# Side-chain chemistry of a minibinder against a hemerythrin-like protein

The target was a hemerythrin-like domain-containing protein from an Acidobacteriota bacterium.

Target sequence: MANQCIQHLLEEHRAAERVLDAFDAFLDRLEASPAWTAAHEEAFAPIRAFLAGHWPAHRQKEEQLFFPVLEAFLPRDAGPLEVLRGEFEEIAGETDRVLLSANLIAHGGVHAKTLHAFQRAARALCQLLRDHIYKVDRVLFPMVARQLPPEKDGELLAAMHAAGRSRATAGFRMRSS

Starting binder: NDKEKFSEKDAKLVRRKLGVDEDKEVKKVEIGGKIFIKVKSDNPAYWRLLAVVPEEDFKKGKFSPLR

The two are predicted to dock like this:
Amino acid sequence: MANQCIQHLLEEHRAAERVLDAFDAFLDRLEASPAWTAAHEEAFAPIRAFLAGHWPAHRQKEEQLFFPVLEAFLPRDAGPLEVLRGEFEEIAGETDRVLLSANLIAHGGVHAKTLHAFQRAARALCQLLRDHIYKVDRVLFPMVARQLPPEKDGELLAAMHAAGRSRATAGFRMRSS
Amino acid sequence: NDKEKFSEKDAKLVRRKLGVDEDKEVKKVEIGGKIFIKVKSDNPAYWRLLAVVPEEDFKKGKFSPLR
Repeated sequence: MANQCIQHLLEEHRAAERVLDAFDAFLDRLEASPAWTAAHEEAFAPIRAFLAGHWPAHRQKEEQLFFPVLEAFLPRDAGPLEVLRGEFEEIAGETDRVLLSANLIAHGGVHAKTLHAFQRAARALCQLLRDHIYKVDRVLFPMVARQLPPEKDGELLAAMHAAGRSRATAGFRMRSS
Repeated sequence: NDKEKFSEKDAKLVRRKLGVDEDKEVKKVEIGGKIFIKVKSDNPAYWRLLAVVPEEDFKKGKFSPLR
């Protein structure tokens, strides 16, 4: 069954996984040769954009648009939805730690304590994101794939596209939308 | 609450089958003929979803972790 809103979220999961692979490679290089040069900032820029923009937009689609569909037959505050909502908060916390420590390194230099904090938070974050994506792909999407009428699917897809545009232009309201 | 608790026997089975330490809190939610099994993470503010098991497979002890 081809649900367009699920396909949209799956494509974002595949894109996220590519960013996580790049993040792991960045972390491997950092562990092998501790330094934070202009080349590191250039390599980290797309990872920062993902963490600060693309992932929060994706979370909004899952939590605010997709999860309500599941609430027709899953409890909101127990079971998988409870767990995955907690994961969103856990991911947000590690994201904050990653971005803070990256800023401290970029402005204050490479210090062992700050570098360790960055690497610990980054590895935890990558694992959390991969595990979250796996559960949504393998547990949640199958529950909906045969239950979502085409009209509702179309409405959700449109809302997901609108949510992505709105978040991408937040603070920049001079462009088309 | 009490619906989410395993019996002592079932909790031991779940911990053994899913590789969970004896001191970790395990709970369930029964929905649509399936049992969703969660465990308290190392950070006790959060849960981890460990398994989604058809009730008949659970009764037979035939289940494994999601990952």

All structures and outcomes described here were predicted by a structural model, and none was verified by experiment.

## The hydrophobic patch and the charged helical sites

The first variant, I31S+F36K+L66I, was predicted to bind far worse than the starting binder, which served as the initial reference. In the reference, binder Ile31 on strand 1 lay against target Leu74 and Pro75, and binder Phe36 on strand 2 covered target Pro80 and Met143. The binder's loop residue Leu66 touched target Val139 and made a backbone hydrogen bond to Tyr134.

The variant could not be placed reliably on the target. Putting a hydroxyl and a charge against a nonpolar patch was a plausible cause, but the three mutations were not separated.

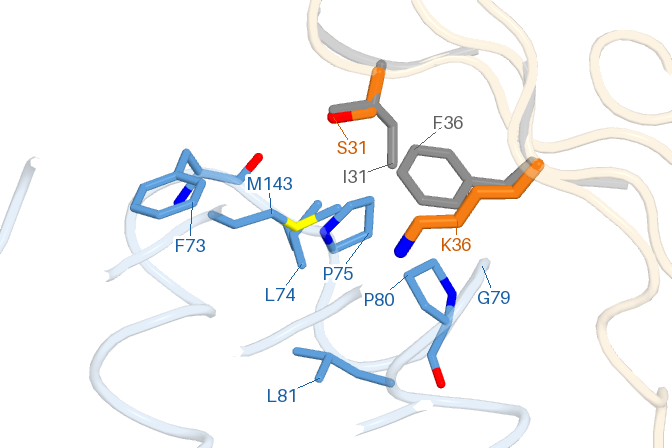
F36K and I31S overlaid on the reference pose near target Leu74, Pro75, Pro80 and Met143, with old side chains gray, new ones orange and target residues blue. Only one of the repeated predictions is pictured each time, with dashes for its possible hydrogen bonds; the text goes by what most predictions agree on, which may be fewer bonds.

R67G, at the binder's C-terminus, also underperformed severely in silico. Arg67 had formed a salt bridge with target Asp131 while resting against Tyr134. Arginine suits such a site because it offers both a positive charge and a long surface for an aromatic neighbour. Glycine offers neither, which probably explained why no dependable binding mode remained.

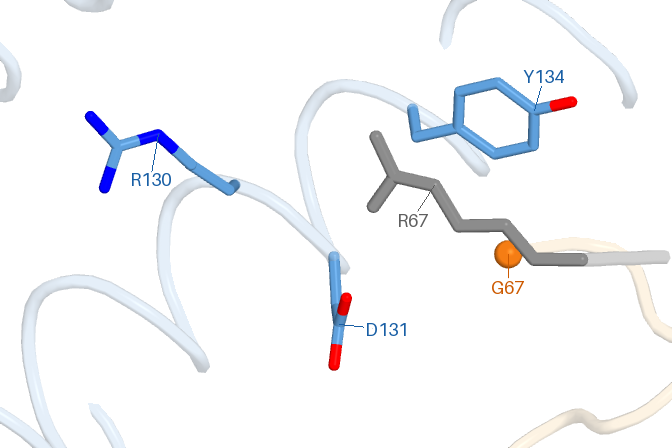
R67G beside target Arg130, Asp131 and Tyr134.

With Y46K+R48N+R67Y, predicted binding was much weaker. The binder's loop residue Tyr46 had lain over target Gly86 and Glu90, and binder Arg48 on strand 3 had paired with that same glutamate. Replacing both arginines removed the salt-bridge partners of target Glu90 and Asp131, and the variant's position became uncertain. Lost charge pairing was a likely contributor, though the loss of the ring at position 46 may also have mattered.

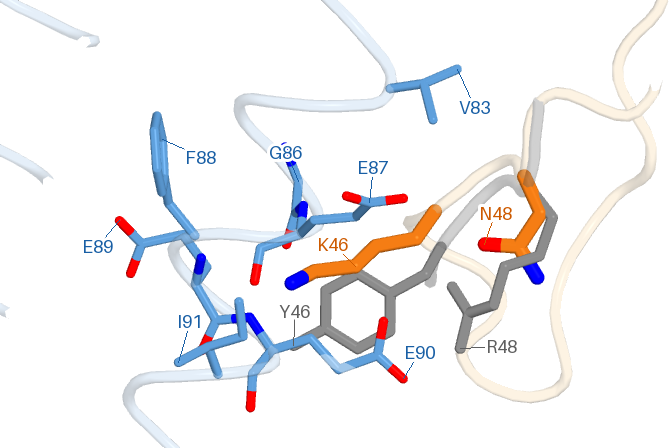
Y46K and R48N overlaid on the reference pose near target Gly86, Glu89 and Glu90.

## The supporting helix and the region from target Glu82 to Glu90

A11I, in the binder's first helix, was predicted to bind better and became the new reference. Neither alanine nor isoleucine made a lasting contact with the target, so the interface did not explain the gain. The larger hydrophobic side chain might have improved packing within the binder.

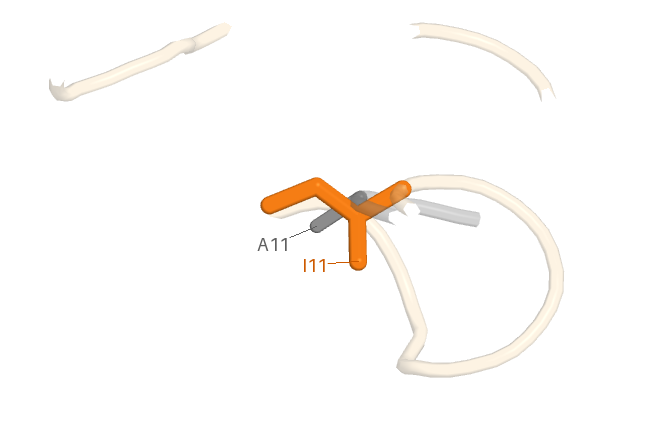
A11I, with no target residue near enough to be shown.

K38Q, on strand 2, outperformed that reference in silico and was carried forward with A11I. Lys38 had formed a salt bridge with target Glu82 and touched Val83. Gln38 kept the Val83 contact, settled against target Gly79 and hydrogen-bonded to its backbone.

Meanwhile, binder Lys27 took over the salt bridge, binder Trp47 came against target Glu82, and binder Tyr46 reached target Glu89. The benefit may have come from this division of labour, with a neutral amide engaging the backbone while another lysine satisfied the acid.

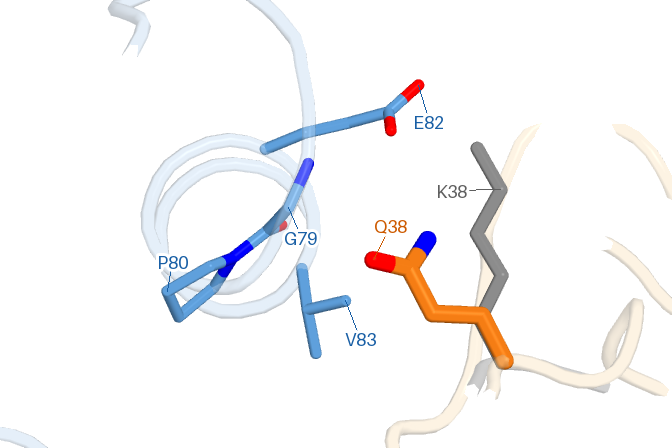
K38Q with target Gly79, Pro80, Glu82 and Val83.

Y46F left predicted binding essentially unchanged and was not kept. Phenylalanine covered target Gly86, Glu89 and Glu90 just as tyrosine had. A glycine leaves room on a helix surface for a flat ring, and the tyrosine hydroxyl apparently added little to that fit.

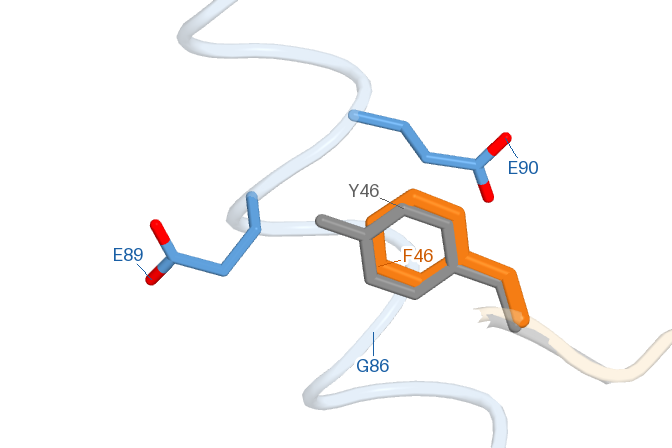
Y46F with target Gly86, Glu89 and Glu90.

K27N, on strand 1, was predicted to bind far worse. Lys27 had supplied the salt bridge to target Glu82, whereas the short, neutral asparagine made no persistent contact. New interactions of binder Asp2 with target Pro75, and of binder Lys3 with target Asp77 and Ala78, did not compensate. With Lys38 already gone, the binder seemed to depend on Lys27 to pair with this glutamate.

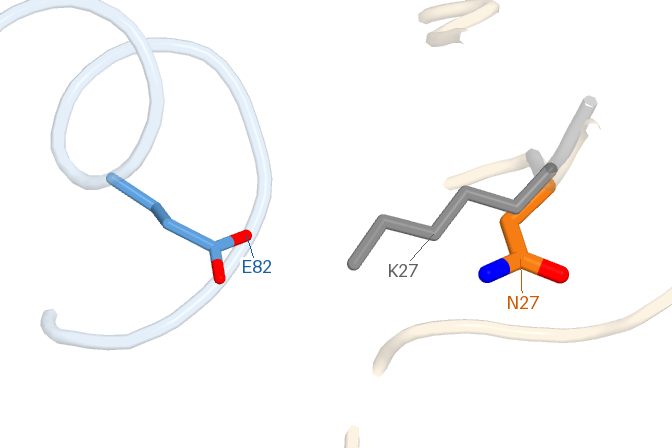
K27N next to target Glu82.

## The binder's sheet and its margins

L49M+V52N+R67F underperformed by a wide margin in silico. On the binder's third strand, Leu49 had fitted against target Val83, Lys135 and Val139, and Val52 had also touched target Val139. The variant altered both nonpolar side chains, making one polar, and removed the charge that paired with target Asp131. No convincing complex emerged. The earlier R67G result suggested that losing the arginine could have been enough, but the blame could not be apportioned.

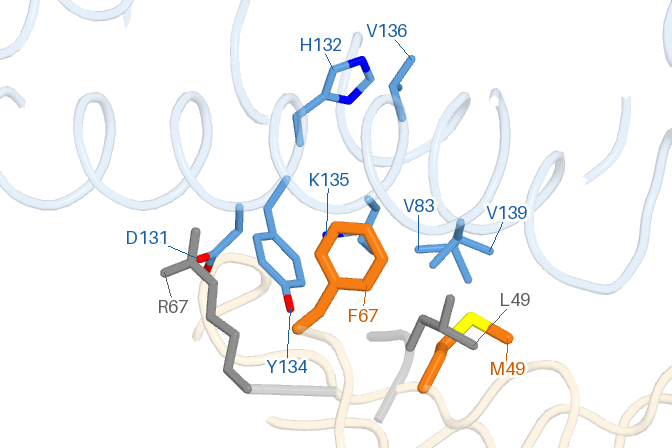
R67F and L49M overlaid on the reference pose near target Val83, Asp131, Tyr134, Lys135 and Val139.

G32L, in a binder loop, was predicted to bind about as well as the reference, which stayed in place. Gly32 had made no regular contact, and leucine only grazed target Met143. Binder Trp47 gained a hydrogen bond to target Glu82, while binder Ile31 lost touch with target Leu74. These small changes may have cancelled out.

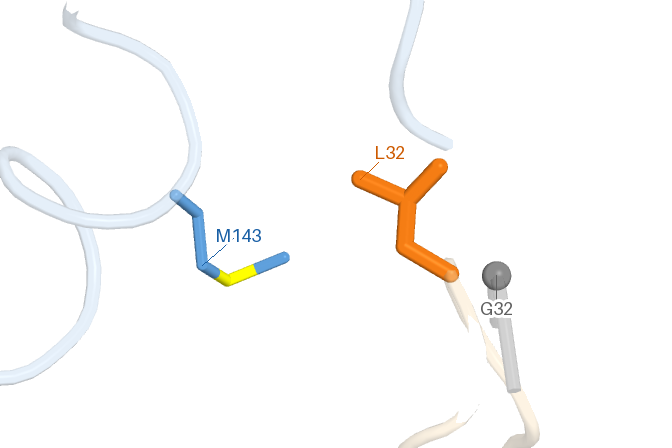
G32L near target Met143.

K40R likewise made no appreciable difference in silico and was dropped. This strand 2 position did not consistently engage the target with either side chain, and the mutation preserved its positive charge.

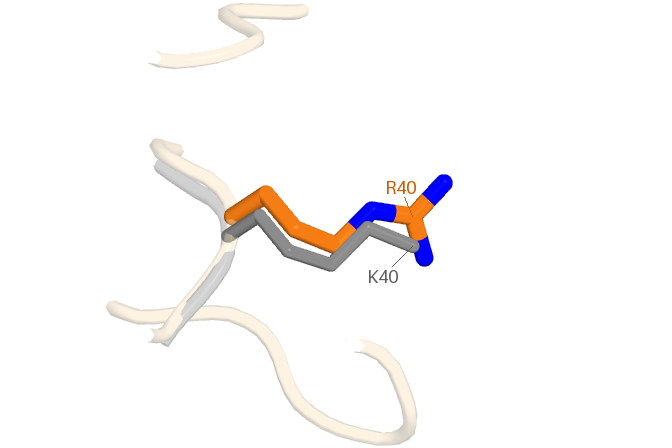
K40R, with no target residue within drawing distance.

## The C-terminal loop against target Tyr134

Predicted binding was weaker with L66W. Leu66 had combined a contact to target Val139 with a backbone hydrogen bond to Tyr134. Tryptophan spread over target Tyr134, Lys135 and Val139, but lacked that bond. Elsewhere, binder Ser41 gained a hydrogen bond to target Glu90, and binder Ile31 parted from target Leu74. The bulky ring may have shifted how the binder sat, so that broader local contact gave a poorer overall fit.

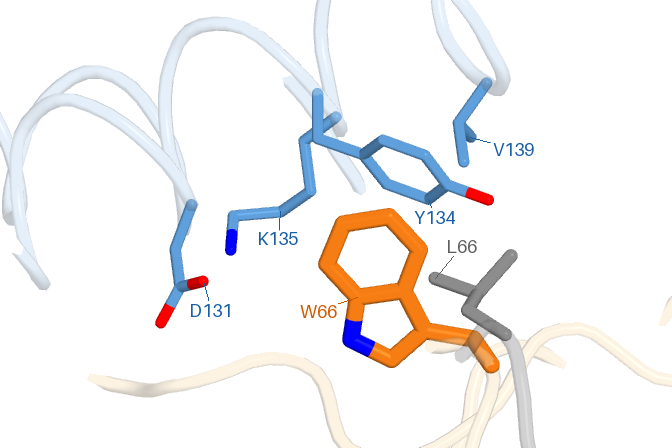
L66W among target Asp131, Tyr134, Lys135 and Val139.

L66Q was predicted to bind far worse than the reference. Glutamine also lost the backbone hydrogen bond, and it only brushed target Tyr134 and Val139. The bond from binder Ser41 to target Glu90 appeared again without making up the loss. Together, the two variants suggested that position 66 needed a nonpolar side chain of moderate size, and that excess bulk cost less than polarity.

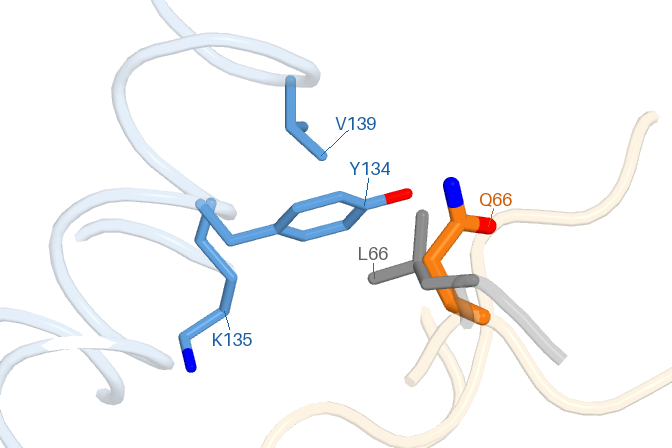
L66Q facing target Tyr134, Lys135 and Val139.

## The central packing positions

L49Y greatly underperformed in silico. Where the binder's leucine had nestled among target Val83, Lys135 and Val139, tyrosine yielded no trustworthy arrangement of the two proteins. A long, rigid ring with a polar tip probably could not fit a space suited to a branched aliphatic side chain.

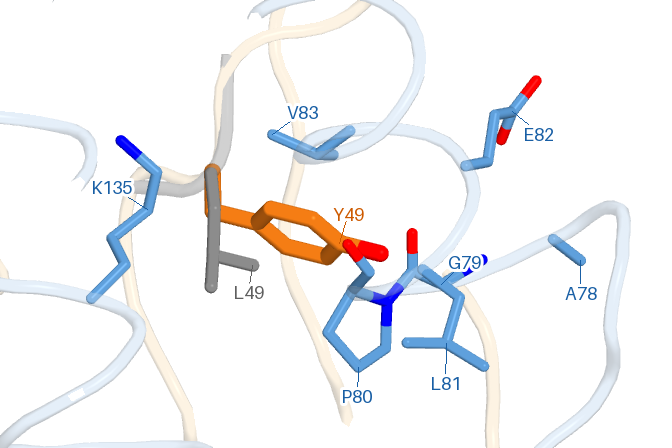
L49Y overlaid on the reference pose near target Pro80, Glu82, Val83 and Lys135.

Y46R weakened predicted binding. Arginine still touched target Gly86 and Glu90 and added a hydrogen bond to the Gly86 backbone. However, it lost the contact with target Glu89, and binder Trp47 no longer leaned on target Glu82. Since phenylalanine had been tolerated, an aromatic ring appeared more useful here than a positive charge, despite the nearby acids.

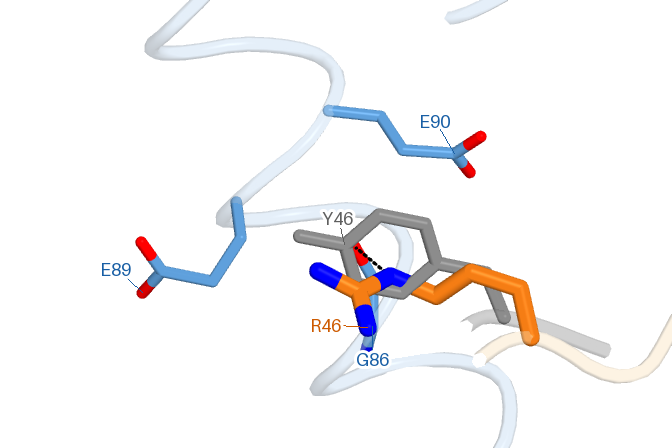
Y46R beside target Gly86, Glu89 and Glu90.

F36R was predicted to bind much worse. The binder's phenyl ring had covered target Pro80 and Met143, and with arginine the binder found no well-defined position. Burying a charge against nonpolar residues costs hydration with little in return. That likely penalty also fitted the first variant, which had included lysine at this position.

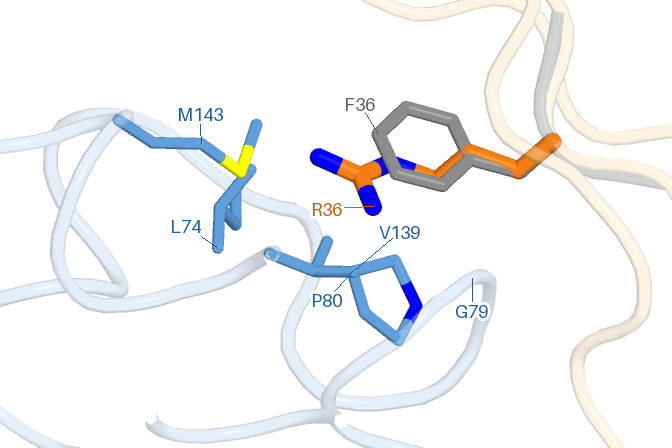
F36R overlaid on the reference pose near target Leu74, Pro80, Val139 and Met143.

## The loops and rim of the interface

K28I+G32L+A45K outperformed the reference in silico and replaced it. Binder position 28, on strand 1, and position 45, in a loop, had no sustained target contact before or after. Leu32 now rested on target Leu74, a contact that binder Ile31 gave up. Binder Lys27 added a hydrogen bond to the backbone of target Asp77 and a contact with Ala78. Packing against target Gly79 passed from binder Val29 and Gln38 to Phe36.

G32L alone had been neutral, so the gain seemed to require at least one of its companions. Isoleucine favors strand conformations and might have steadied the neighbouring Lys27, but no variant isolated that effect.

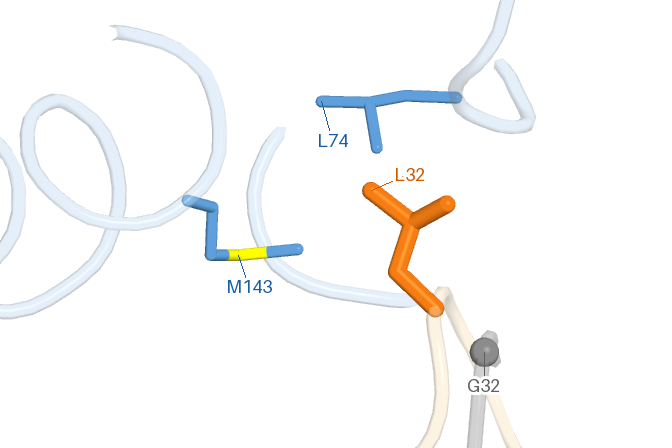
G32L with target Leu74 and Met143.

Y46F+E55K+S64V was predicted to bind about as well as this new reference and was not adopted. Binder Phe46 again reproduced tyrosine's contacts with target Gly86, Glu89 and Glu90. Binder positions 55, in the second helix, and 64, in a loop, formed no stable contact with the target in either design.

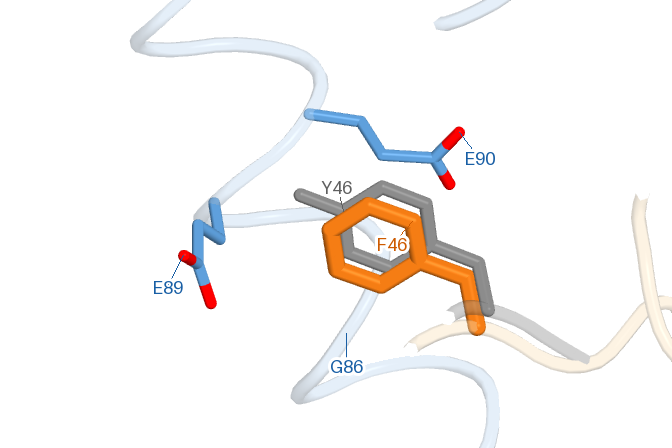
Y46F alongside target Gly86, Glu89 and Glu90.

## The interface as a whole

The best design carried A11I+K28I+G32L+K38Q+A45K and was predicted to bind far better than the starting binder, in a confidently modelled complex.

Final binder: NDKEKFSEKDIKLVRRKLGVDEDKEVKIVEILGKIFIQVKSDNPKYWRLLAVVPEEDFKKGKFSPLR

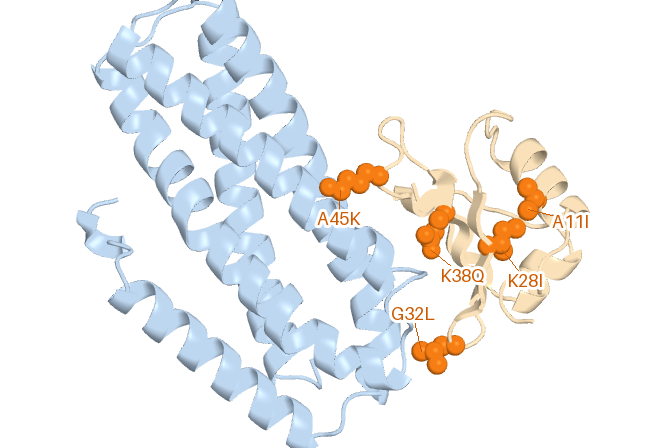
The final complex, with the target pale blue, the binder pale orange and side chains that differ from the start as orange spheres.

The predictions favored a binder that covered the target's nonpolar surface with hydrophobic side chains of matching size. Binder Phe36 lay over target Pro80 and Met143, with Ile31 and Leu32 extending the cover to target Pro75 and Leu74. Binder Leu49, Val52 and Leu66 gathered around target Val139. At binder position 46, either tyrosine or phenylalanine suited the helix surface at target Gly86.

Around these contacts, the predictions favored positive partners for the target's acids: binder Lys27 for Glu82, Arg67 for Asp131 and Arg48 for Glu90, although Arg48 was never mutated alone. Glutamine was preferred to lysine at binder position 38, where it hydrogen-bonded to target Glu82 and the Gly79 backbone in the final complex. The changes to avoid, according to the model, were removing the binder's charge at 27 or 67, introducing one at 36 or 46, placing a polar side chain at 66, and replacing the leucines at 49 or 66 with large aromatic rings.